# A helical minibinder and its interface with a DUF7723 protein

## The starting design and how it sat

The starting design was an 88-residue helical minibinder modelled against a bacterial DUF7723 domain-containing protein. All structures and outcomes described here came from computation, and no affinity was measured.

Target sequence: MTDIEKIAEQADMIVNGYAFTKHEDKIRVLYLSKPFHAVMLSIDGEVLETNMNDIELNIVKKYYERNRKYMEDKEYA

Starting binder sequence: SLMTKIKNIAVALGKAAWLLKYKADQLAEKSGDKKEIREAIAEVKEARKATNELMGQAKELGLEEFRAEYKGTIANAEKVLKEKEAEL

In silico complex, binder last:
Amino acid sequence: MTDIEKIAEQADMIVNGYAFTKHEDKIRVLYLSKPFHAVMLSIDGEVLETNMNDIELNIVKKYYERNRKYMEDKEYA
Amino acid sequence: SLMTKIKNIAVALGKAAWLLKYKADQLAEKSGDKKEIREAIAEVKEARKATNELMGQAKELGLEEFRAEYKGTIANAEKVLKEKEAEL
């Protein structure tokens, strides 16, 4: 199993090639193809640290907002 | 609960579809060595099976947006399989 496959397996979700992983009340996001750009997001989706440009960051923020419900612990009717 | 089941299927489907695309891309780049091509075909077929099973579960739950999103991934993998099988 390649390192990329291991990262993908361990992610909490994958959206359009971006692996989202919860880490210490933050969200680590890694693009699973070269050049493997990354961003650390707060739970509310604010950018904390990144090597992504603004175009990619806007895309990742939209993916997070649309899909964050699949990372949340909600079991309420 | 239903919400937990929906979350699990959505996450599993996203991961399965990603793996299918990843394996299909690897297969598309292989050439020359028929043993390696056959092995990569088998890996793509395994990932396709897992993705299709999860697509069926998504259909049973009425999750049409997930199904539409990943149909293109499956179609691409089938195209690559046909092309590489023809090389054998």
């Amino acid at each position: 199993m390649t390192d990329i496959e291991k990262i993908a397996e361990q992610a909490d979700m994958i959206v359009n090639g971006y692996a989202f992983t919860k880490h210490e009340d933050k969200i680590r996001v890694l693009y699973l193809s070269k050049p493997f750009h990354a961003v650390m997001l707060s739970i509310d989706g604010e950018v904390l640290e990144t090597n992504m440009n603004d175009i990619e960051l806007n895309i990742v923020k939209k993916y997070y907002e649309r899909n964050r419900k699949y990372m949340e612990d909600k079991e309420y009717a | 609960s239903l919400m937990t089941k929906i979350k699990n299927i959505a996450v599993a489907l996203g991961k399965a579809a990603w793996l299918l695309k990843y394996k299909a891309d690897q297969l598309a780049e292989k050439s020359g060595d028929k043993k390696e091509i056959r092995e990569a075909i088998a890996e793509v077929k395994e990932a396709r099976k897992a993705t299709n099973e999860l697509m069926g579960q998504a259909k049973e739950l009425g999750l049409e947006e997930f199904r539409a999103e990943y149909k293109g991934t499956i179609a691409n993998a089938e195209k690559v399989l046909k092309e590489k099988e023809a090389e054998l």

Helix 1 of the binder made most of the interface. Toward its C-terminal end, Trp18 lay against target Ile4, Ala8, Ile14 and Leu32, flanked by binder Lys15 and Tyr22, while binder Lys23 formed a salt bridge with target Glu5. Nearer the N-terminus, binder Lys7 and Ala10 met target Tyr70, as did Phe66 from helix 3. Both chains have a tyrosine at position 70.

Each step applied one or more mutations to the working design, meaning the best binder up to that point, and was judged against it.

## The middle of helix 1 and the neighboring helix 3

Step 1 made Leu19Val in helix 1, where the leucine only grazed target Glu5. In predicted binding, the advantage went to the working design by a wide margin. The variant could not be placed reliably on the target. So light a contact does not explain the result, although valine's lower preference for helices may have mattered at this spot.

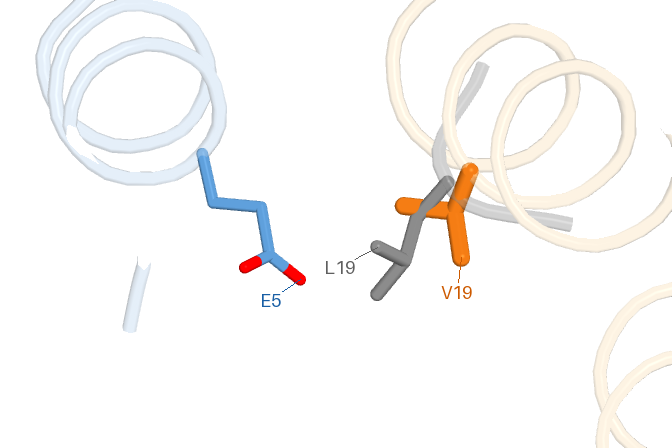
Leu19Val beside target Glu5, with the old side chain in gray, the new one in orange and the target in blue. The close-ups each come from a single predicted structure, whose polar contacts are dashed; the text follows the consensus of the predictions, so the two can differ.

Step 2 made Ala10Val, at a helix 1 position whose methyl group rested on target Tyr70. With this mutation, the binder was predicted to hold the target more firmly, and the variant became the working design. Val10 lay against the same tyrosine. Its larger nonpolar side chain probably covered the aromatic ring more fully than alanine could.

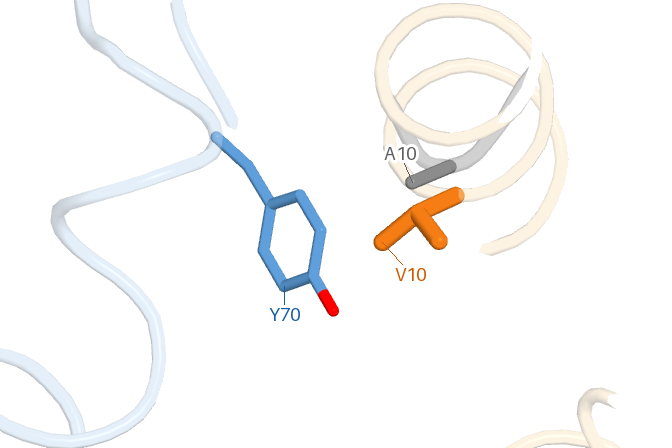
Ala10Val next to target Tyr70.

Step 3, Trp18Ile, replaced the helix 1 tryptophan that spanned target Ile4, Ala8, Ile14 and Leu32. The mutation was expected to impair binding severely and was dropped. No dependable pose emerged. Isoleucine is also hydrophobic, which suggests that this patch needed the breadth of the indole ring to bridge residues from a target helix, strand and loop.

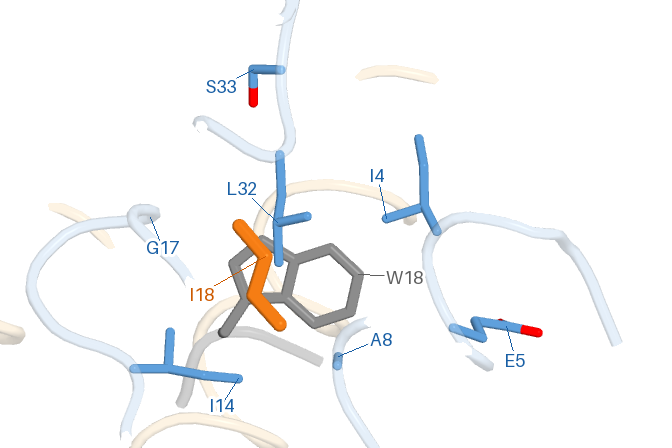
Trp18Ile among target Ile4, Glu5, Ala8, Ile14 and Leu32.

Step 4 combined Ile9Val+Phe66Asp. Binder Ile9, in helix 1, had no consistent contact with the target, while Phe66, in helix 3, leaned on target Tyr70. Against the working design, the predicted advantage went to the variant, and both mutations were carried forward.

Val9 stayed out of the interface, and Asp66 only brushed target Asn67. Elsewhere, binder Ile6 now settled against target Tyr70, and binder Glu69 gained hydrogen bonds to target Asn16 and Tyr63. Removing bulk may have let both helices sit differently on the target, but neither mutation was tested alone.

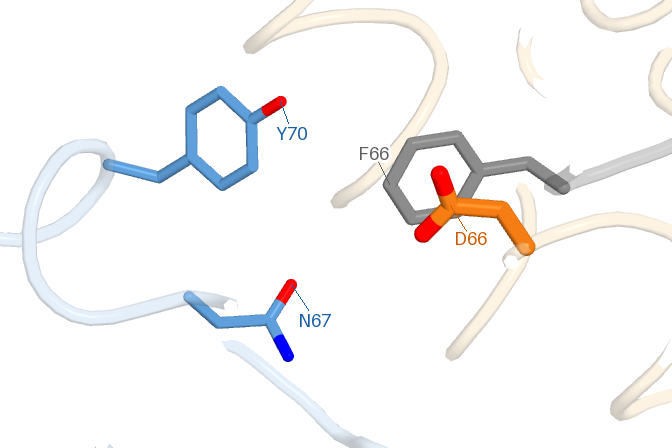
Phe66Asp with target Asn67 and Tyr70.

## The patch around the target's N-terminal helix

Step 5 paired Trp18Glu+Tyr22Gln in helix 1. Trp18 covered target Ile4, Glu5, Ala8, Ile14 and Leu32, and Tyr22 lay over target Ile4 and Glu5 while hydrogen bonding to Thr2. With the pair, the modelled binder held the target far less firmly, so the working design stood. The variant found no well-defined pose. A carboxylate would be poorly suited to a nonpolar patch bordered by target Glu5, and step 3 had shown that replacing the tryptophan could be enough for such a loss.

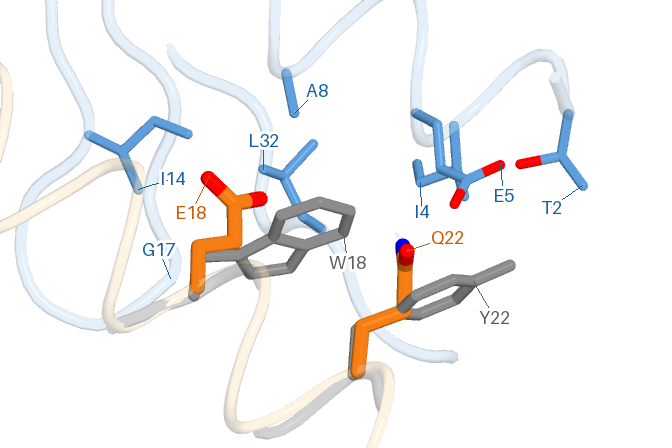
Trp18Glu+Tyr22Gln laid onto the earlier design's pose, with target Thr2, Ile4, Glu5, Ala8, Ile14 and Leu32.

Step 6 made Thr4Ala+Tyr22Asn, far apart along helix 1. Thr4 was in marginal contact with target Tyr76, and Tyr22 engaged target Thr2, Ile4 and Glu5. The pair was predicted to impair binding and was not kept. Ala4 made no lasting contact, Asn22 only just reached target Glu5, and binder Glu69 lost its hydrogen bond to target Asn16. Shortening both side chains plausibly trimmed the edges of the interface, though their shares could not be separated.

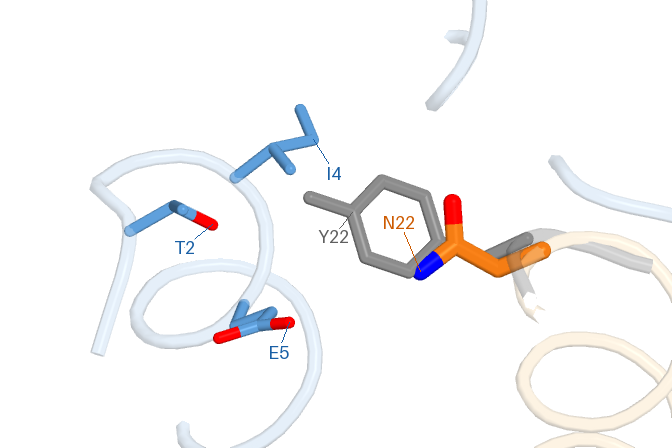
Tyr22Asn with target Thr2, Ile4 and Glu5.

## Around target Tyr70, Arg66 and the strand

Step 7 made Ile6Trp, at a helix 1 residue that sat against target Tyr70. The computed comparison strongly favored the working design. Despite its size, Trp6 made only glancing contact with the tyrosine. The rigid indole probably could not fit the space that the compact isoleucine had occupied.

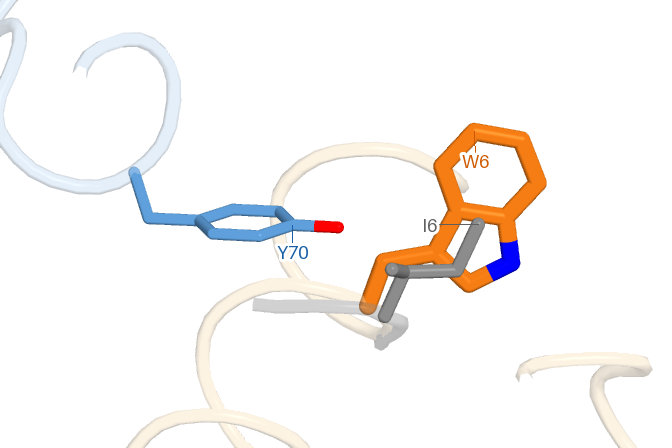
Ile6Trp beside target Tyr70.

Step 8, Lys7Gly, changed the next binder residue, which also lay along target Tyr70. With glycine there, the binder was predicted to hold the target much less firmly, and Lys7 stayed. Gly7 hardly met the tyrosine, and binder Glu69 no longer rested on target Tyr63. The methylene groups of lysine can serve as a nonpolar surface for a ring. Glycine offers no such surface and may also have loosened the helix.

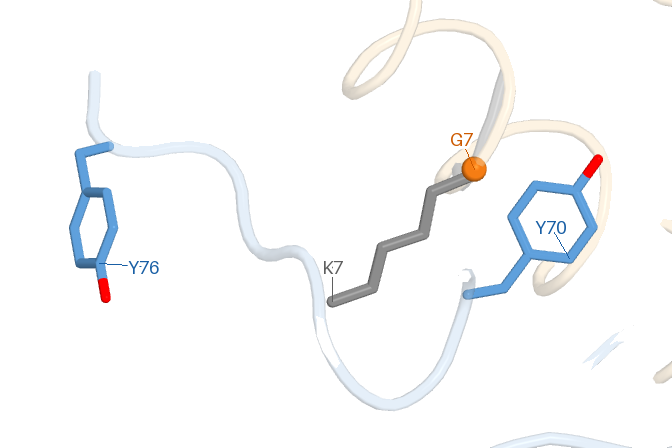
Lys7Gly with target Tyr70 and Tyr76.

Step 9 made Glu65Gln in helix 3, where the glutamate lightly touched target Arg66. The mutation was expected to impair binding and was set aside. Gln65 lay against the arginine, but binder Glu69 lost its hydrogen bond and packing with target Tyr63, and binder Tyr70 lost its packing with target Asn16. Since the two side chains are similar in size, the missing negative charge near the arginine was a likely cause.

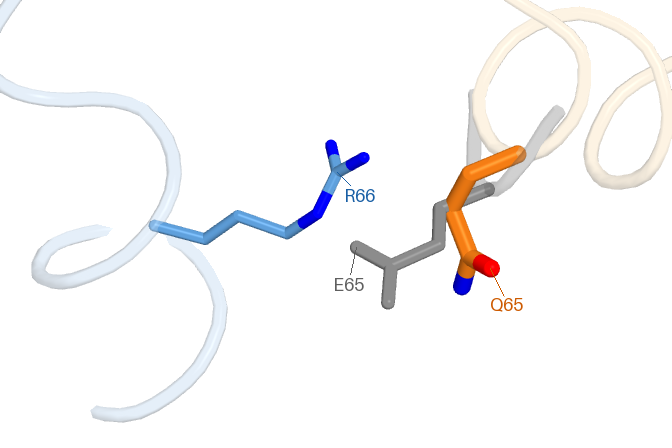
Glu65Gln next to target Arg66.

Step 10 combined Val10Gln+Lys15Tyr in helix 1. Val10 touched target Tyr70, while Lys15 crossed target Ile14 and hydrogen bonded to the backbone of target Glu9 and Ala11. In predicted binding, the working design kept a large advantage. The variant had no trustworthy placement. Glutamine put a polar amide into a nonpolar contact, and tyrosine probably could not reach the backbone carbonyls as a flexible lysine did. Either change could have been responsible.

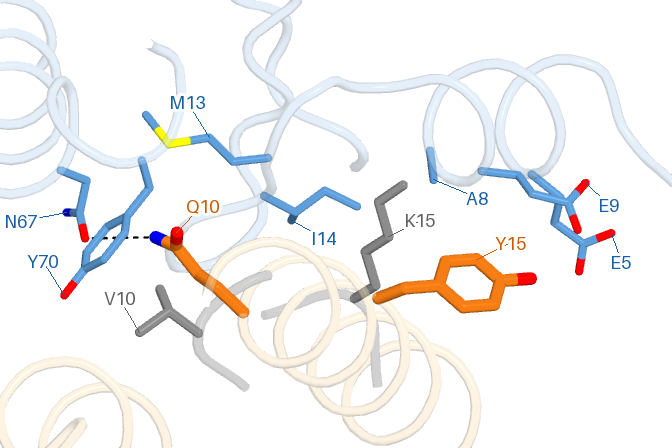
Val10Gln+Lys15Tyr with target Glu9, Met13, Ile14, Asn67 and Tyr70.

Step 11 made Glu69Asp in helix 3. The glutamate formed a salt bridge with target Arg66, hydrogen bonded to target Asn16 and Tyr63, and lay against that tyrosine. With aspartate, the binder held the target more firmly in the prediction, and this became the working design. Asp69 retained only the salt bridge, so the contacts do not readily explain the gain. A shorter, less flexible side chain may have paired with the arginine at a lower cost in mobility.

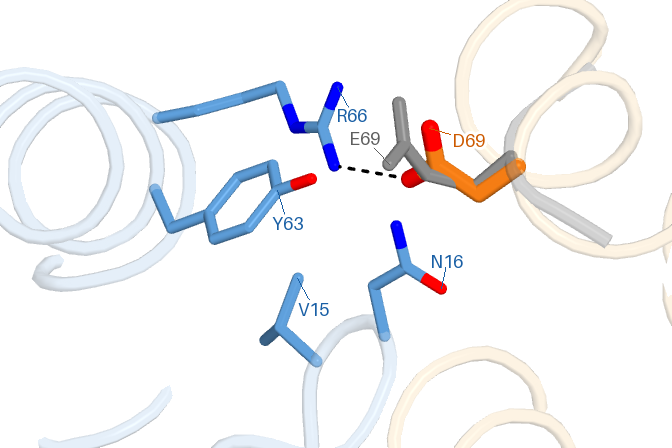
Glu69Asp with target Val15, Asn16, Tyr63 and Arg66.

## The target's C-terminal tail and binder helix 2

Step 12 made Thr4Lys near the start of helix 1, where the threonine now hydrogen bonded to the backbone of target Tyr76. The mutation was predicted to make little difference to binding and was not adopted. Lys4 lacked that bond and merely skimmed target Glu75. The bond may have been worth little, or a positive charge near the acidic tail may have made up for it.

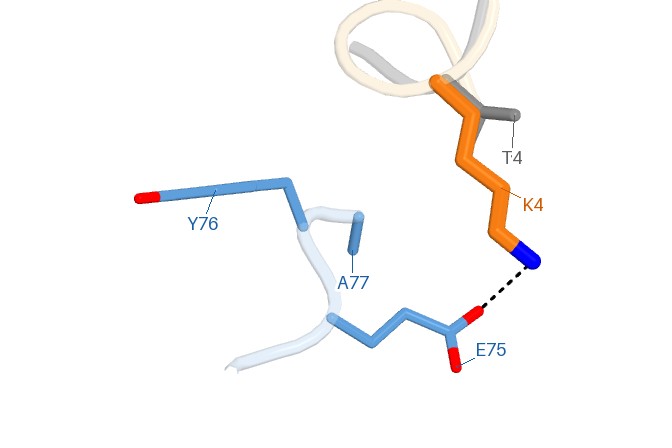
Thr4Lys beside target Glu75, Tyr76 and Ala77.

Step 13 paired Met3Ile+Thr4Ile. Binder Met3 lay against target Tyr70 and Tyr76, next to the bond from Thr4 to the tail's backbone. The predicted advantage went to the working design. Ile3 had no persistent contact, and Ile4 only brushed target Glu75. Since step 12 had tolerated losing the threonine's bond, the loss of methionine's long reach was a reasonable suspect, although it was not isolated.

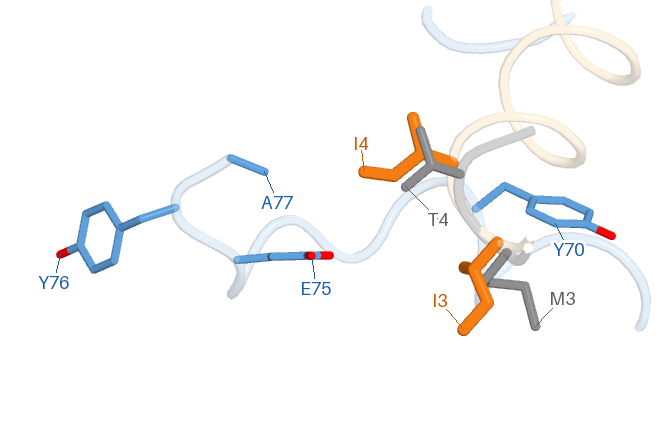
Met3Ile+Thr4Ile with target Tyr70, Glu75, Tyr76 and Ala77.

Step 14 made Arg38Lys in helix 2, at a residue with no regular partner on the target. The modelled binder held the target about as firmly as before, and the working design was left unchanged. Lys38 was likewise out of contact, so a swap that preserved the charge presumably had little to disturb.

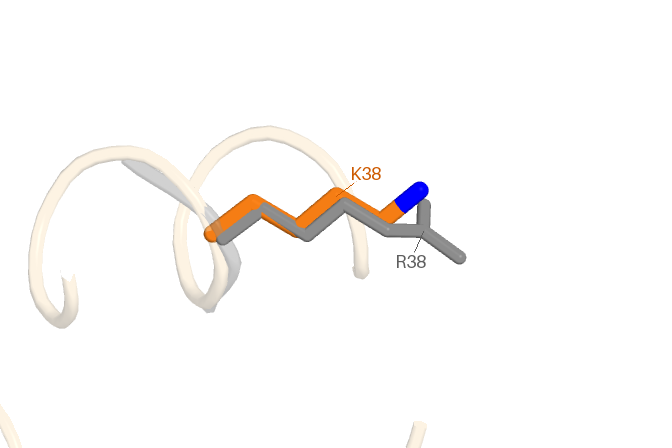
Arg38Lys, with no target residue near enough to be drawn.

Step 15, Ser1Leu, changed the binder's first residue, just ahead of helix 1. The serine nestled against target Ala77 and hydrogen bonded to its backbone. The mutation was expected to impair binding and was dropped. Leu1 made only faint contact with target Tyr76 and Ala77, without the hydrogen bond. A small polar residue probably suited this meeting of chain ends better than a bulky nonpolar one.

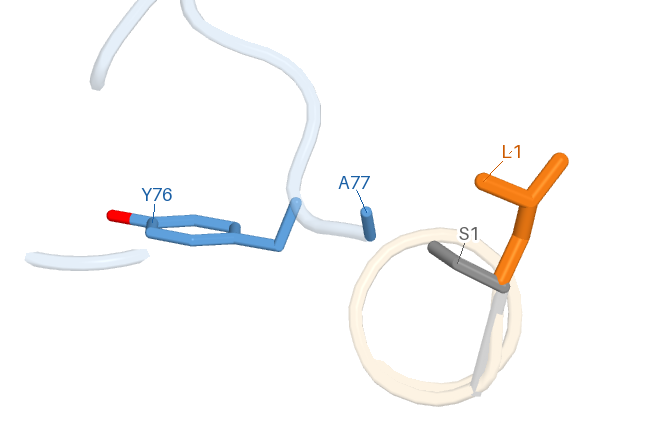
Ser1Leu with target Tyr76 and Ala77.

## Backbone contacts around the target's strand and tail

Step 16 combined Val10Gln+Lys15Met, replacing the valine on target Tyr70 and the lysine that ran over target Ile14 to the backbone of Glu9 and Ala11. The computed advantage lay heavily with the working design. No convincing pose was found. Methionine resembles lysine in length but lacks its charge and cannot donate side-chain hydrogen bonds. However, this step shared Val10Gln with step 10, so the glutamine alone could account for both results.

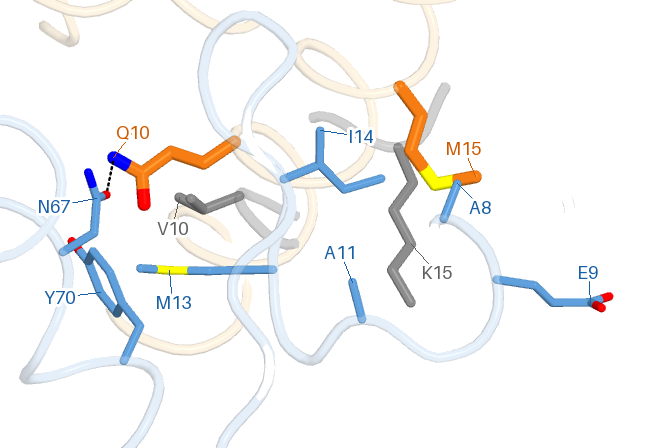
Val10Gln+Lys15Met with target Glu9, Ala11, Met13, Ile14 and Tyr70.

Step 17 made Ser1Trp, again replacing the serine bonded to the backbone of target Ala77. With tryptophan, the binder was predicted to hold the target far less firmly, and Ser1 stayed. Trp1 rested on Ala77 without the hydrogen bond, and binder Val11 lost contact with target Met13. As with leucine, nonpolar bulk seemed a poor substitute for the polar contact, and the distant loss suggested that helix 1 had shifted.

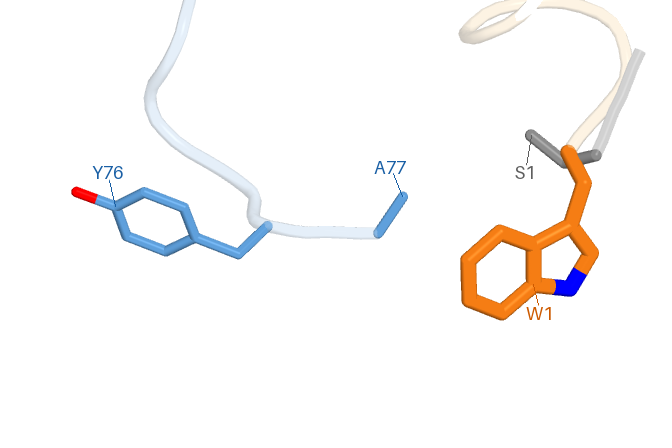
Ser1Trp with target Tyr76 and Ala77.

Step 18 made Tyr70Phe in the binder's helix 3. This tyrosine lay against target Asn16 and hydrogen bonded to its backbone. The mutation was predicted to impair binding greatly and was not kept. Phe70 made no stable contact and binder Val11 came away from target Met13, although binder Asp66 gained a hydrogen bond to target Tyr70. Only a hydroxyl had been removed, so its bond probably anchored the ring beside the end of the target's strand.

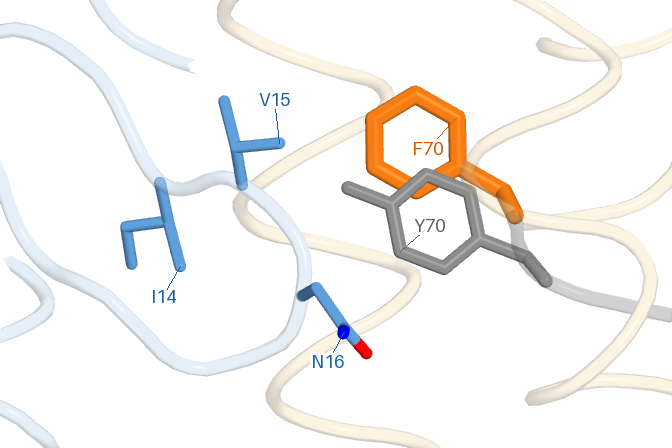
Binder Tyr70Phe with target Ile14, Val15 and Asn16.

Step 19 paired Lys15Arg+Tyr22Gln in helix 1. Lys15 contacted target Ile14 and the backbone of Glu9 and Ala11, and Tyr22 contacted target Thr2, Ile4 and Glu5. The predicted result was roughly a tie, so the working design remained.

Arg15 still lay on target Ile14 and bonded to the backbone of Ala8 and Ala11. Gln22 left the interface and binder Trp18 lost touch with target Glu5, while binder Asp66 gained a salt bridge to target Arg66. Arginine appeared able to take over the lysine's role. Tyr22 may have been dispensable, or the new contacts may have offset its loss.

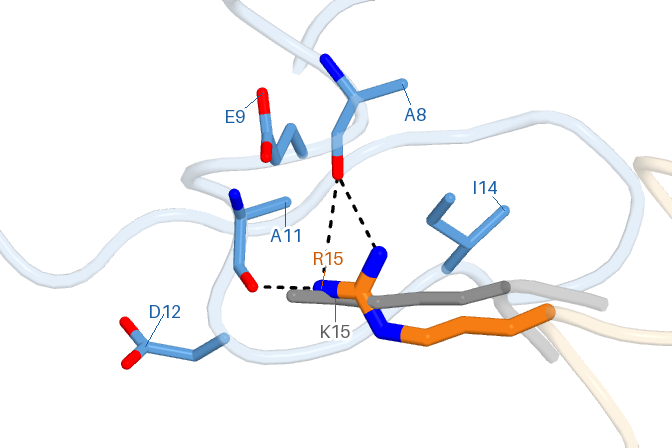
Lys15Arg with target Ala8, Glu9, Ala11, Asp12 and Ile14.

## The interface as a whole

The best design overall was the one from step 11, carrying Ile9Val+Ala10Val+Phe66Asp+Glu69Asp. It was predicted to bind far better than the start, and its interface was modelled with confidence.

Final binder sequence: SLMTKIKNVVVALGKAAWLLKYKADQLAEKSGDKKEIREAIAEVKEARKATNELMGQAKELGLEEDRADYKGTIANAEKVLKEKEAEL

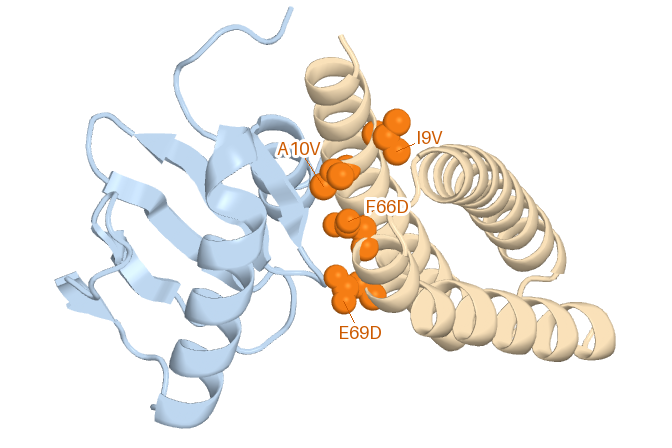
The final complex, with the target in pale blue, the binder in pale orange and the side chains that differ from the start as orange spheres.

Along binder helix 1, the predictions favored a broad aromatic residue, Trp18, over target Ile4, Ala8, Ile14 and Leu32. Around target Tyr70 they favored closely fitting aliphatic groups from Ile6, Val10, the stem of Lys7 and probably Met3. Binder position 15 appeared to suit a long, positively charged donor to the target backbone, although it was only changed in pairs, as was Tyr22. Leucine was preferred to valine at position 19 despite its slight contact.

On binder helix 3, the predictions favored acidic residues near target Arg66, namely Glu65 and the short Asp69, along with the hydroxyl of binder Tyr70 for the backbone of target Asn16. Asp66 was favored in company with Val9. At the target's tail they preferred a small, polar Ser1, while lysine was tolerated at binder position 4 and at the remote position 38.

The changes to avoid, by these predictions, were nonpolar bulk at binder position 1, a large ring at 6, glycine at 7, a smaller or charged residue at 18, loss of the charge at 65 and loss of the hydroxyl at 70.